# Interface replacements in a nanobody against a DUF1257 protein

The target is a DUF1257 domain-containing protein from Cyanophyceae.

Target sequence: MSHFQTLRSKLTDIELLKTCLRELGITVQTNTEVRGAGCQRIQADVVAVLEGGYDIGWSRNPNGSLDLVADLWGVASKHNIAELMSSINQKYMLNKTLTAIQQPGLQHARVQVMMQS

Starting nanobody, numbered sequentially rather than by an antibody scheme: QVQLVESGGGLVQAGGSLRLSCAASRRTFDAYLLAWFRQAPGKEREFVAKIKRSDGSTTYGDSVKGRFTISRDNAEYLVYLQMDSLKPEDTAVYYCAAFRVDDVDGLLNILQYWGQGTQVTVSS

Folding the sequences together gives this model.
Amino acid sequence: MSHFQTLRSKLTDIELLKTCLRELGITVQTNTEVRGAGCQRIQADVVAVLEGGYDIGWSRNPNGSLDLVADLWGVASKHNIAELMSSINQKYMLNKTLTAIQQPGLQHARVQVMMQS
Amino acid sequence: QVQLVESGGGLVQAGGSLRLSCAASRRTFDAYLLAWFRQAPGKEREFVAKIKRSDGSTTYGDSVKGRFTISRDNAEYLVYLQMDSLKPEDTAVYYCAAFRVDDVDGLLNILQYWGQGTQVTVSS
């Protein structure tokens, strides 16, 4: 049985995701395999290539949203995945908000999107 | 303040059995997925077993499948790892871990916490 898990998200902008990963200093590959336990591999549209032999991937659903695909237990055994995901989320929302502020008619928008409890 | 406390480690002969316990608060036990990992000397940490809160389904690492059993005691907020037919290669520090995926406005947050570990030594 595969150790890969698929988690649905509401992220939709795959190009923005790639930019955010690169800004965080994470190696990005596209249309390639996510490494999991042993020789297990699964295809993804975007792959964050991590040290230690486990990666995190994202794949587009037909509805446009991105699913996270990873051997999360493998990633968690080598990395602080909580900190990693928090950094990705913060960068994504910051960059999304900054892009919206630069559009005509939105220059007054308050940057409050990143509030989390 | 997720606090996980492992117990039950010790020295055991090959072929023997040992049961590990992981104590958690009620909130942690109810809200987090609980799992066991281990790390042998000079090796990387590896997954051992997990148990879903919702339906009690279990998943095991290949090296322990058929020998180890994970279970929950919902009344005492404990997760057990029953280890049977122990081998010298099972020698490791065993960690209890708690994981939760939060969806905050469509963003996935992953929470992870680890116990201090308990030593299991299997002699030949």

Every structure and binding outcome described here is a computational prediction, not a measurement.

## I110F

In the starting design, the first baseline, I110 of the binder's CDR3 loop rests against target L72, I81 and M85. Would you expect I110F to destabilise the complex?

No, the complex is predicted to be stabilised. F110 keeps those partners and also reaches target L7 and A82, although binder Q112 loses its packing against target I81. The larger ring probably fills this hydrophobic patch more completely. This mutant becomes the baseline.

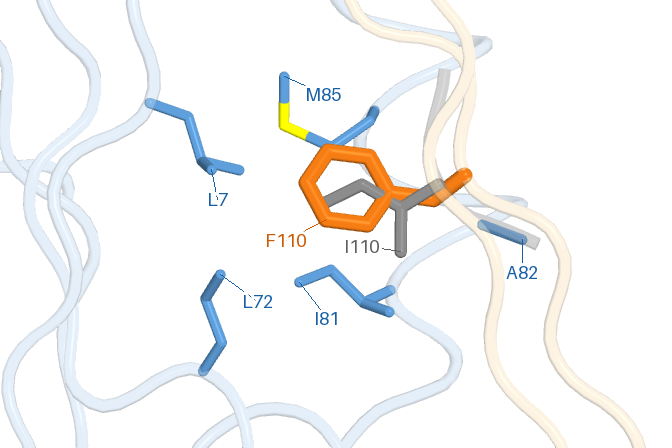
I110F, with the old side chain in gray, the new one in orange, and target L7, L72, I81, A82 and M85 in blue. In every panel, a dashed line is a polar contact in that particular model; the discussion ignores those that don't recur across predictions.

## L107T + L108F

In CDR3, L107 touches target L11, N89 and M93. Its neighbour L108 sits against target L7, S9 and L68, and its backbone hydrogen-bonds to target N89. If the budget covers only mutants that improve binding, does L107T + L108F qualify?

It doesn't; predicted binding falls sharply, and no reliable bound arrangement emerges. Threonine may offer too little nonpolar surface, or phenylalanine may crowd its site, but their effects cannot be separated.

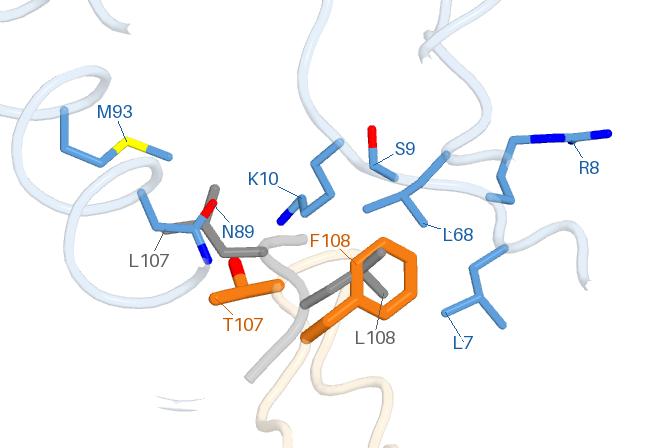
L107T + L108F among target L7, S9, L68, N89 and M93.

## F110W + Q112V

Binder F110 occupies the patch around target L72, I81 and M85, while Q112, also in CDR3, hydrogen-bonds to the backbone of target A76 and I81. What does F110W + Q112V mean for binding?

Predicted binding is greatly reduced, and the nanobody cannot be placed with confidence. Tryptophan may be too bulky for the patch, and valine cannot form side-chain hydrogen bonds. Either replacement could be responsible.

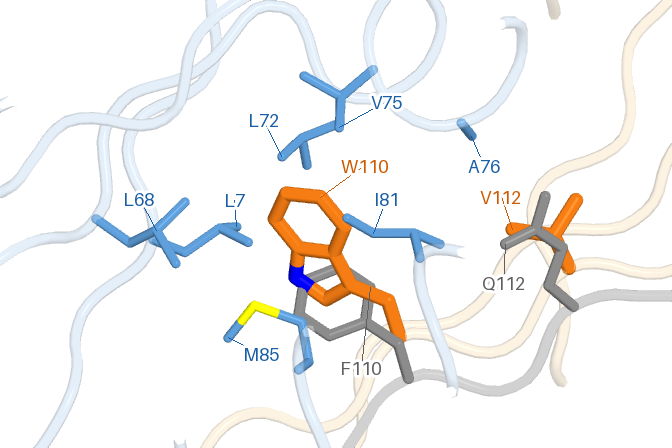
F110W + Q112V with target L7, L72, A76, I81 and M85.

## L108D

The side chain of binder L108 lies on the target's strand residues L7, S9 and L68. Is L108D likely to gain or lose affinity?

It is predicted to lose a great deal, leaving no dependable model of the complex. Aspartate would bring a charge against the target's leucines, probably giving up water with little compensation. The baseline keeps L108.

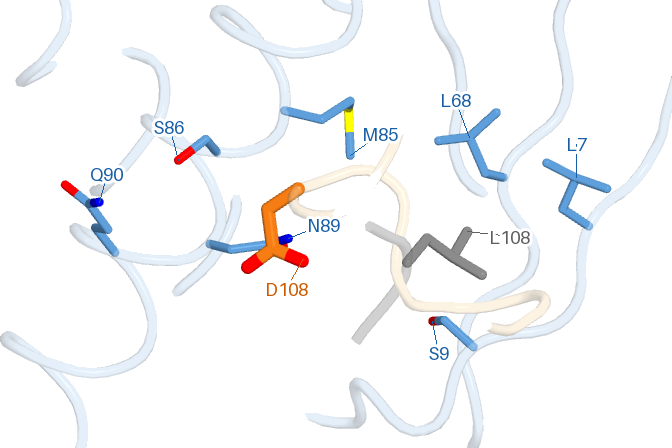
L108D laid onto the baseline's pose, near target L7, S9, L68 and N89.

## G106Y

G106 in CDR3 makes a backbone-to-backbone hydrogen bond with target K10. Would G106Y be worth keeping for binding purposes?

No, predicted binding declines steeply. Y106 leans against target K10, but the hydrogen bond is gone. Glycine allows close approaches and backbone angles that other residues disfavour, so tyrosine probably disturbs the pairing of the chains.

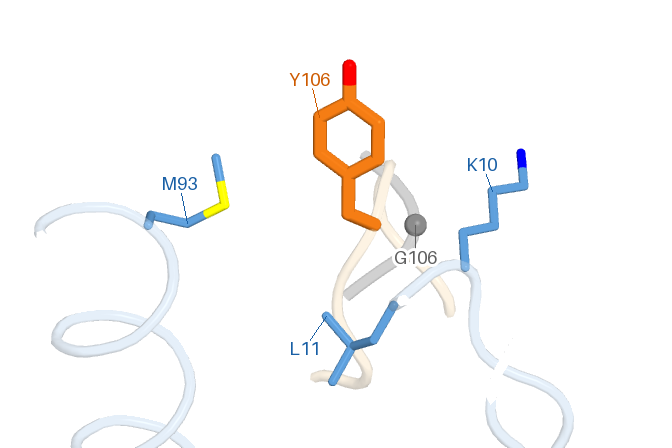
G106Y beside target K10, L11 and M93.

## N109E

In the baseline, N109 of CDR3 has no persistent contact with the target. Would you expect N109E to destabilise the complex?

No, predicted stability stays about the same. E109 forms a hydrogen bond to target N89, but such a bond may do little more than replace one with water. The baseline retains N109.

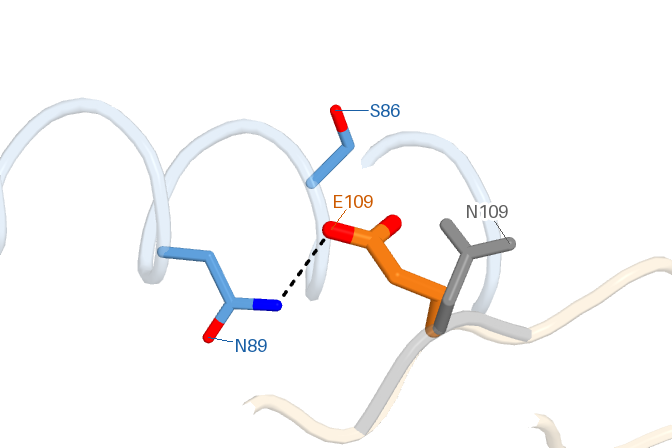
N109E near target S86 and N89.

## L111M

L111 in CDR3 also lacks a regular partner on the target. Does L111M earn a place in a budget reserved for better binders?

It doesn't; computed binding is essentially flat. M111 only grazes target A82, so exchanging similar nonpolar side chains here probably changes little buried surface. The replacement is not carried forward.

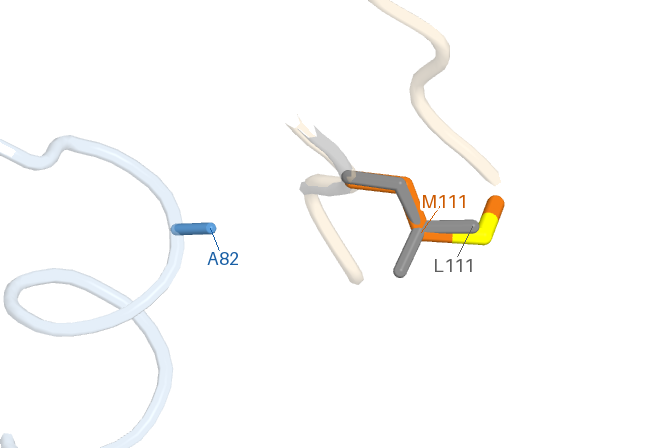
L111M next to target A82.

## L33I + L107Y

L33 in CDR1 touches target W73, and L107 in CDR3 meets target L11, N89 and M93. How would you summarise the effect of L33I + L107Y?

Predicted binding is enhanced. I33 still touches target W73, while Y107 keeps the leucine's partners and adds target Y92. Elsewhere, binder F37 gains contact with target A76, and binder Y60 makes a backbone hydrogen bond to target H3. Broader aromatic packing at 107 is a plausible reason, though neither replacement is tested alone. Both enter the baseline, alongside F110.

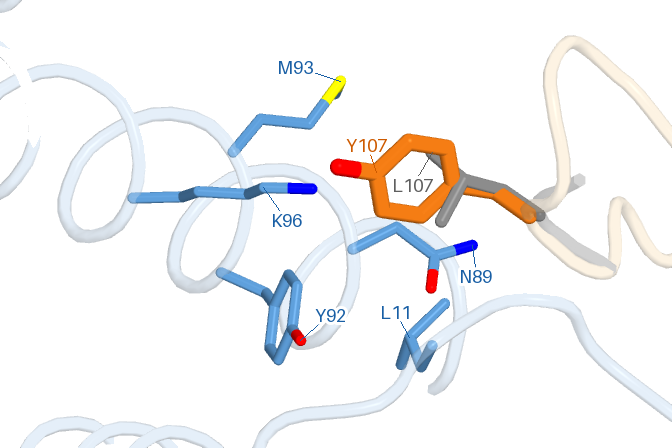
L107Y with target L11, N89, Y92, M93 and K96.

## Y107L + F110I

Binder Y107 now covers target L11, N89, Y92 and M93, and binder F110 spans target L7, L72, I81, A82 and M85. Is Y107L + F110I, which restores both starting residues, likely to gain or lose affinity?

A large loss is predicted. L107 no longer reaches target Y92, and I110 holds only target I81 and M85, although binder L108 picks up target R8. The aromatic rings together seem to provide packing that the smaller residues cannot, even with I33 present.

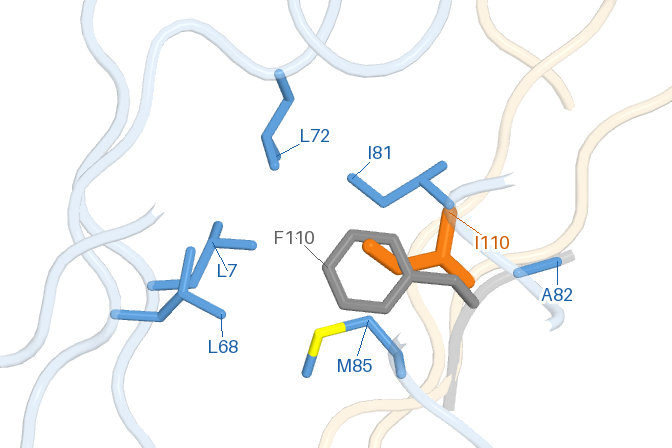
The F110I replacement amid target L7, L72, I81, A82 and M85.

## G106Y beside Y107

Binder G106 still pairs with the backbone of target K10, but its neighbour in the loop is now tyrosine. Would G106Y be worth adopting in this setting?

No, modelled binding again drops sharply. Y106 touches target M93, and binder D103 gains a salt bridge with target K10, but the backbone pairing disappears. Binder Y60 also loses its bond to target H3, and binder L108 leaves target L68. The added bulk probably shifts the loop.

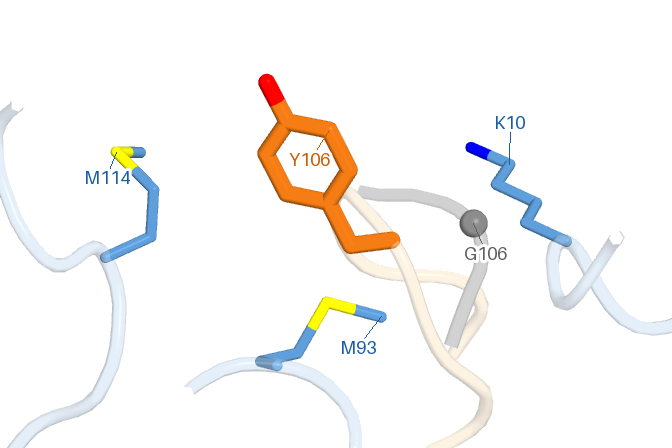
G106Y with target K10, M93 and M114.

## Y107I

The ring of binder Y107 lies across target L11, N89, Y92 and M93. Would you expect Y107I to destabilise the complex?

Yes, the complex is predicted to be less stable. I107 keeps target N89 and M93 but loses L11 and Y92. Isoleucine is hydrophobic, yet it is shorter and branches near the backbone, so it probably lacks the reach this surface favours. Y107 stays.

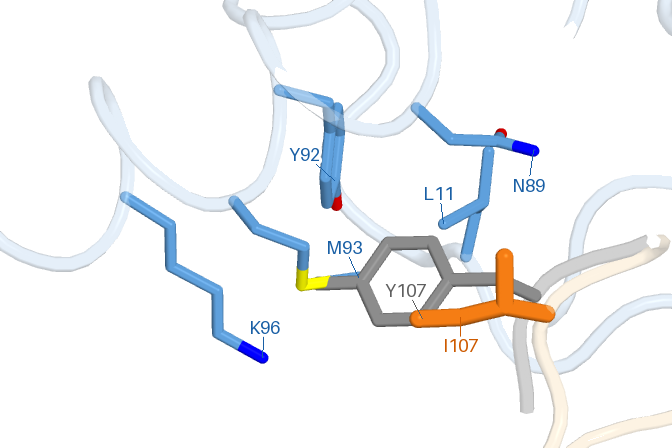
Y107I facing target L11, N89, Y92 and M93.

## F110I + L111D

Binder F110 nestles among target L7, L72, I81, A82 and M85, whereas binder L111 makes no lasting contact. With funds only for improved binding, does F110I + L111D qualify?

It doesn't; predicted binding is much weaker, and the binder's position becomes uncertain. Isoleucine presumably gives up the ring's packing, and aspartate may add an unfavourable charge beside the hydrophobic patch. How much each contributes is unresolved.

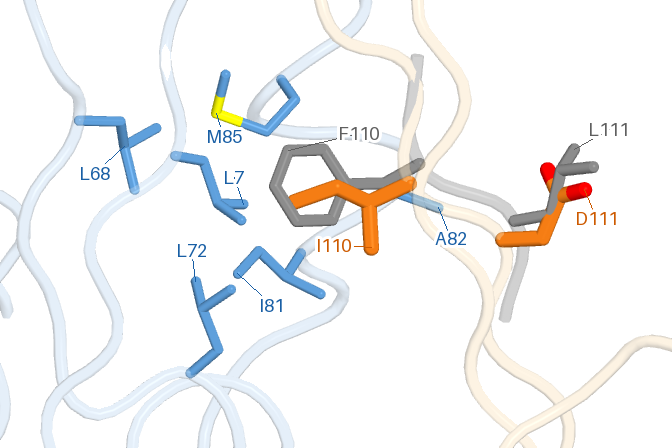
F110I + L111D with target L7, L72, I81, A82 and M85.

## Y107F + L108D

Binder Y107 contacts target L11, N89, Y92 and M93, and binder L108 covers target L7, S9 and L68. What is the binding consequence of Y107F + L108D?

Computed binding is severely reduced, with no trustworthy bound structure. L108D alone has a similar effect on an earlier baseline, making aspartate the likely cause. This mutant therefore says little about whether the tyrosine's hydroxyl matters.

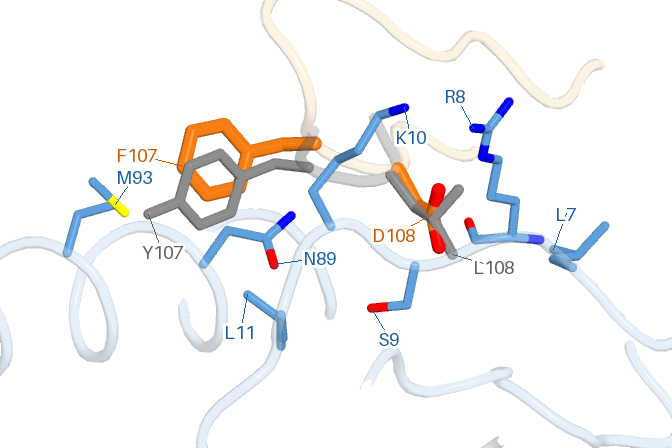
Y107F + L108D near target L7, S9, L11, N89 and M93.

## Y107S

Binder Y107 bridges target L11 and the helix bearing N89, Y92 and M93. Is Y107S likely to raise or lower affinity?

Affinity is predicted to fall a long way, and no convincing placement remains. Serine has a hydroxyl but almost none of tyrosine's nonpolar surface. Together with the milder loss for isoleucine, this suggests that both hydrophobicity and reach matter here.

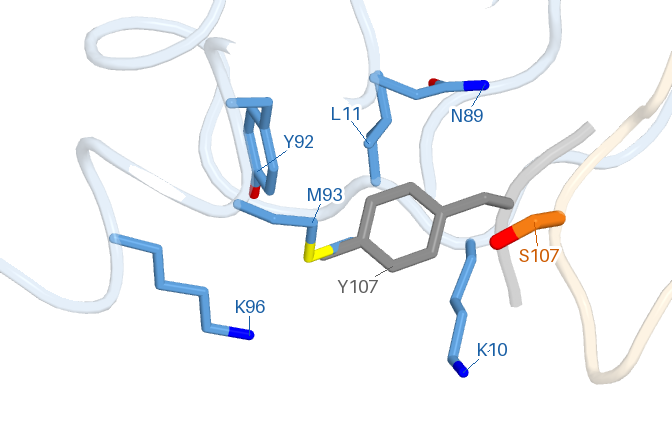
Y107S beside target L11, N89, Y92 and M93.

## K50M

K50 in CDR2 lies against target W73. If K50M were adopted, would it be worth keeping?

Not especially; predicted binding barely changes. M50 also touches target W73, perhaps standing in for the nonpolar stem of lysine. Removing the charge is apparently not enough to help, and the baseline is unchanged.

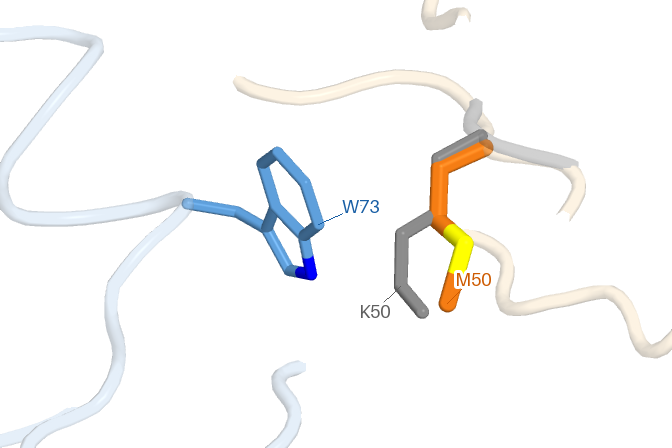
K50M against target W73.

## K50N

Binder K50 shares target W73 with several neighbours, including binder I33 and F47. Would you expect K50N to destabilise the complex?

No, the prediction is a more stable complex. N50 still touches target W73, so the contacts do not explain the gain. Since uncharged methionine makes little difference, asparagine's shorter length or polar amide may suit the space beside the ring. N50 joins the baseline.

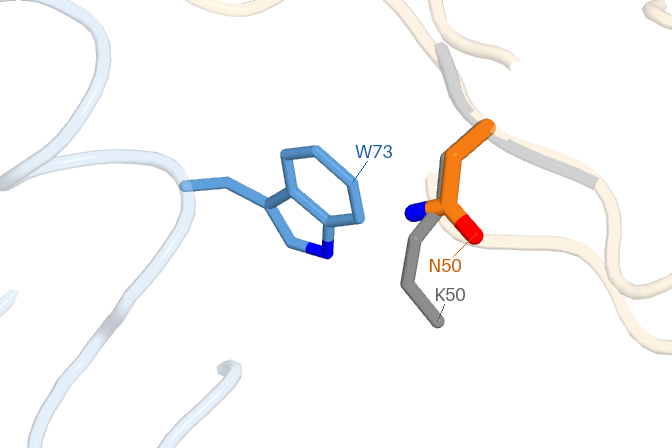
K50N alongside target W73.

## F99L

F99 in CDR3 also rests on target W73. If only mutants that strengthen binding can be funded, does F99L qualify?

It doesn't; predicted binding goes down. L99 still meets target W73. Binder Q112 gains packing and a hydrogen bond to the backbone at target A76, and binder W114 reaches target S77, while binder F37 loses target A76. The new contacts probably fail to offset the loss of ring-to-ring packing, and F99 stays.

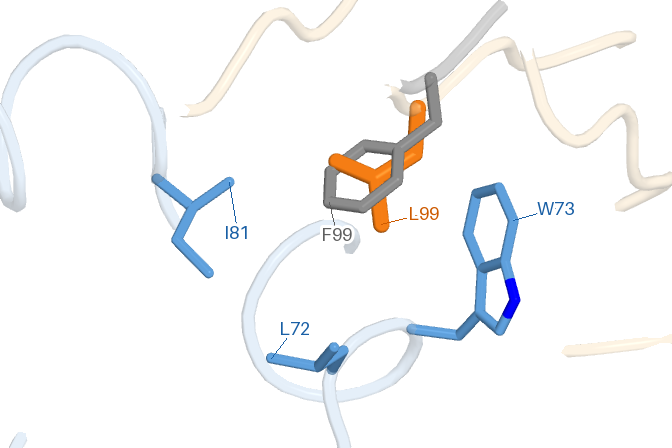
F99L with target L72, W73 and I81.

## The final design and what the target favours

The best design is L33I + K50N + L107Y + I110F. It is predicted to bind far better than the starting nanobody, with a confidently modelled interface.

Final sequence: QVQLVESGGGLVQAGGSLRLSCAASRRTFDAYILAWFRQAPGKEREFVANIKRSDGSTTYGDSVKGRFTISRDNAEYLVYLQMDSLKPEDTAVYYCAAFRVDDVDGYLNFLQYWGQGTQVTVSS

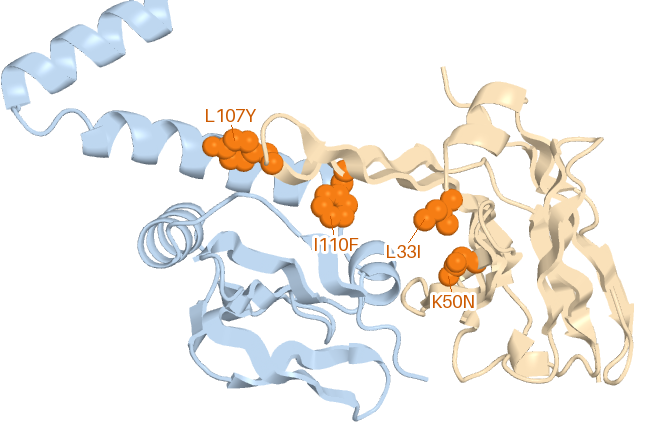
The final complex, with the target in pale blue, the binder in pale orange and the side chains that differ from the start as orange spheres.

The predictions favour a CDR3 that lays well-fitted hydrophobic side chains across the target's strands and helices. Phenylalanine at binder position 110 suits the patch around target L72, I81 and M85, and tyrosine at 107 reaches from target L11 to Y92. Leucine at 108 covers target L7 and L68, while glycine at 106 preserves backbone pairing with target K10.

A second cluster surrounds target W73, using binder I33, A35, F37, F47, N50 and F99. Here the predictions prefer phenylalanine to leucine at 99, and asparagine to lysine or methionine at 50. Binder E44 forms a salt bridge with target K78, and binder Q112 bonds to the backbone of target I81 and A82, though neither position is tested alone.

The predictions argue against aspartate at binder position 108, a bulky residue at 106 and a smaller side chain at 107, especially a polar one. Tryptophan at 110 is suspect but appears only with Q112V. The replacements tried at 109 and 111 add peripheral contacts without a predicted benefit.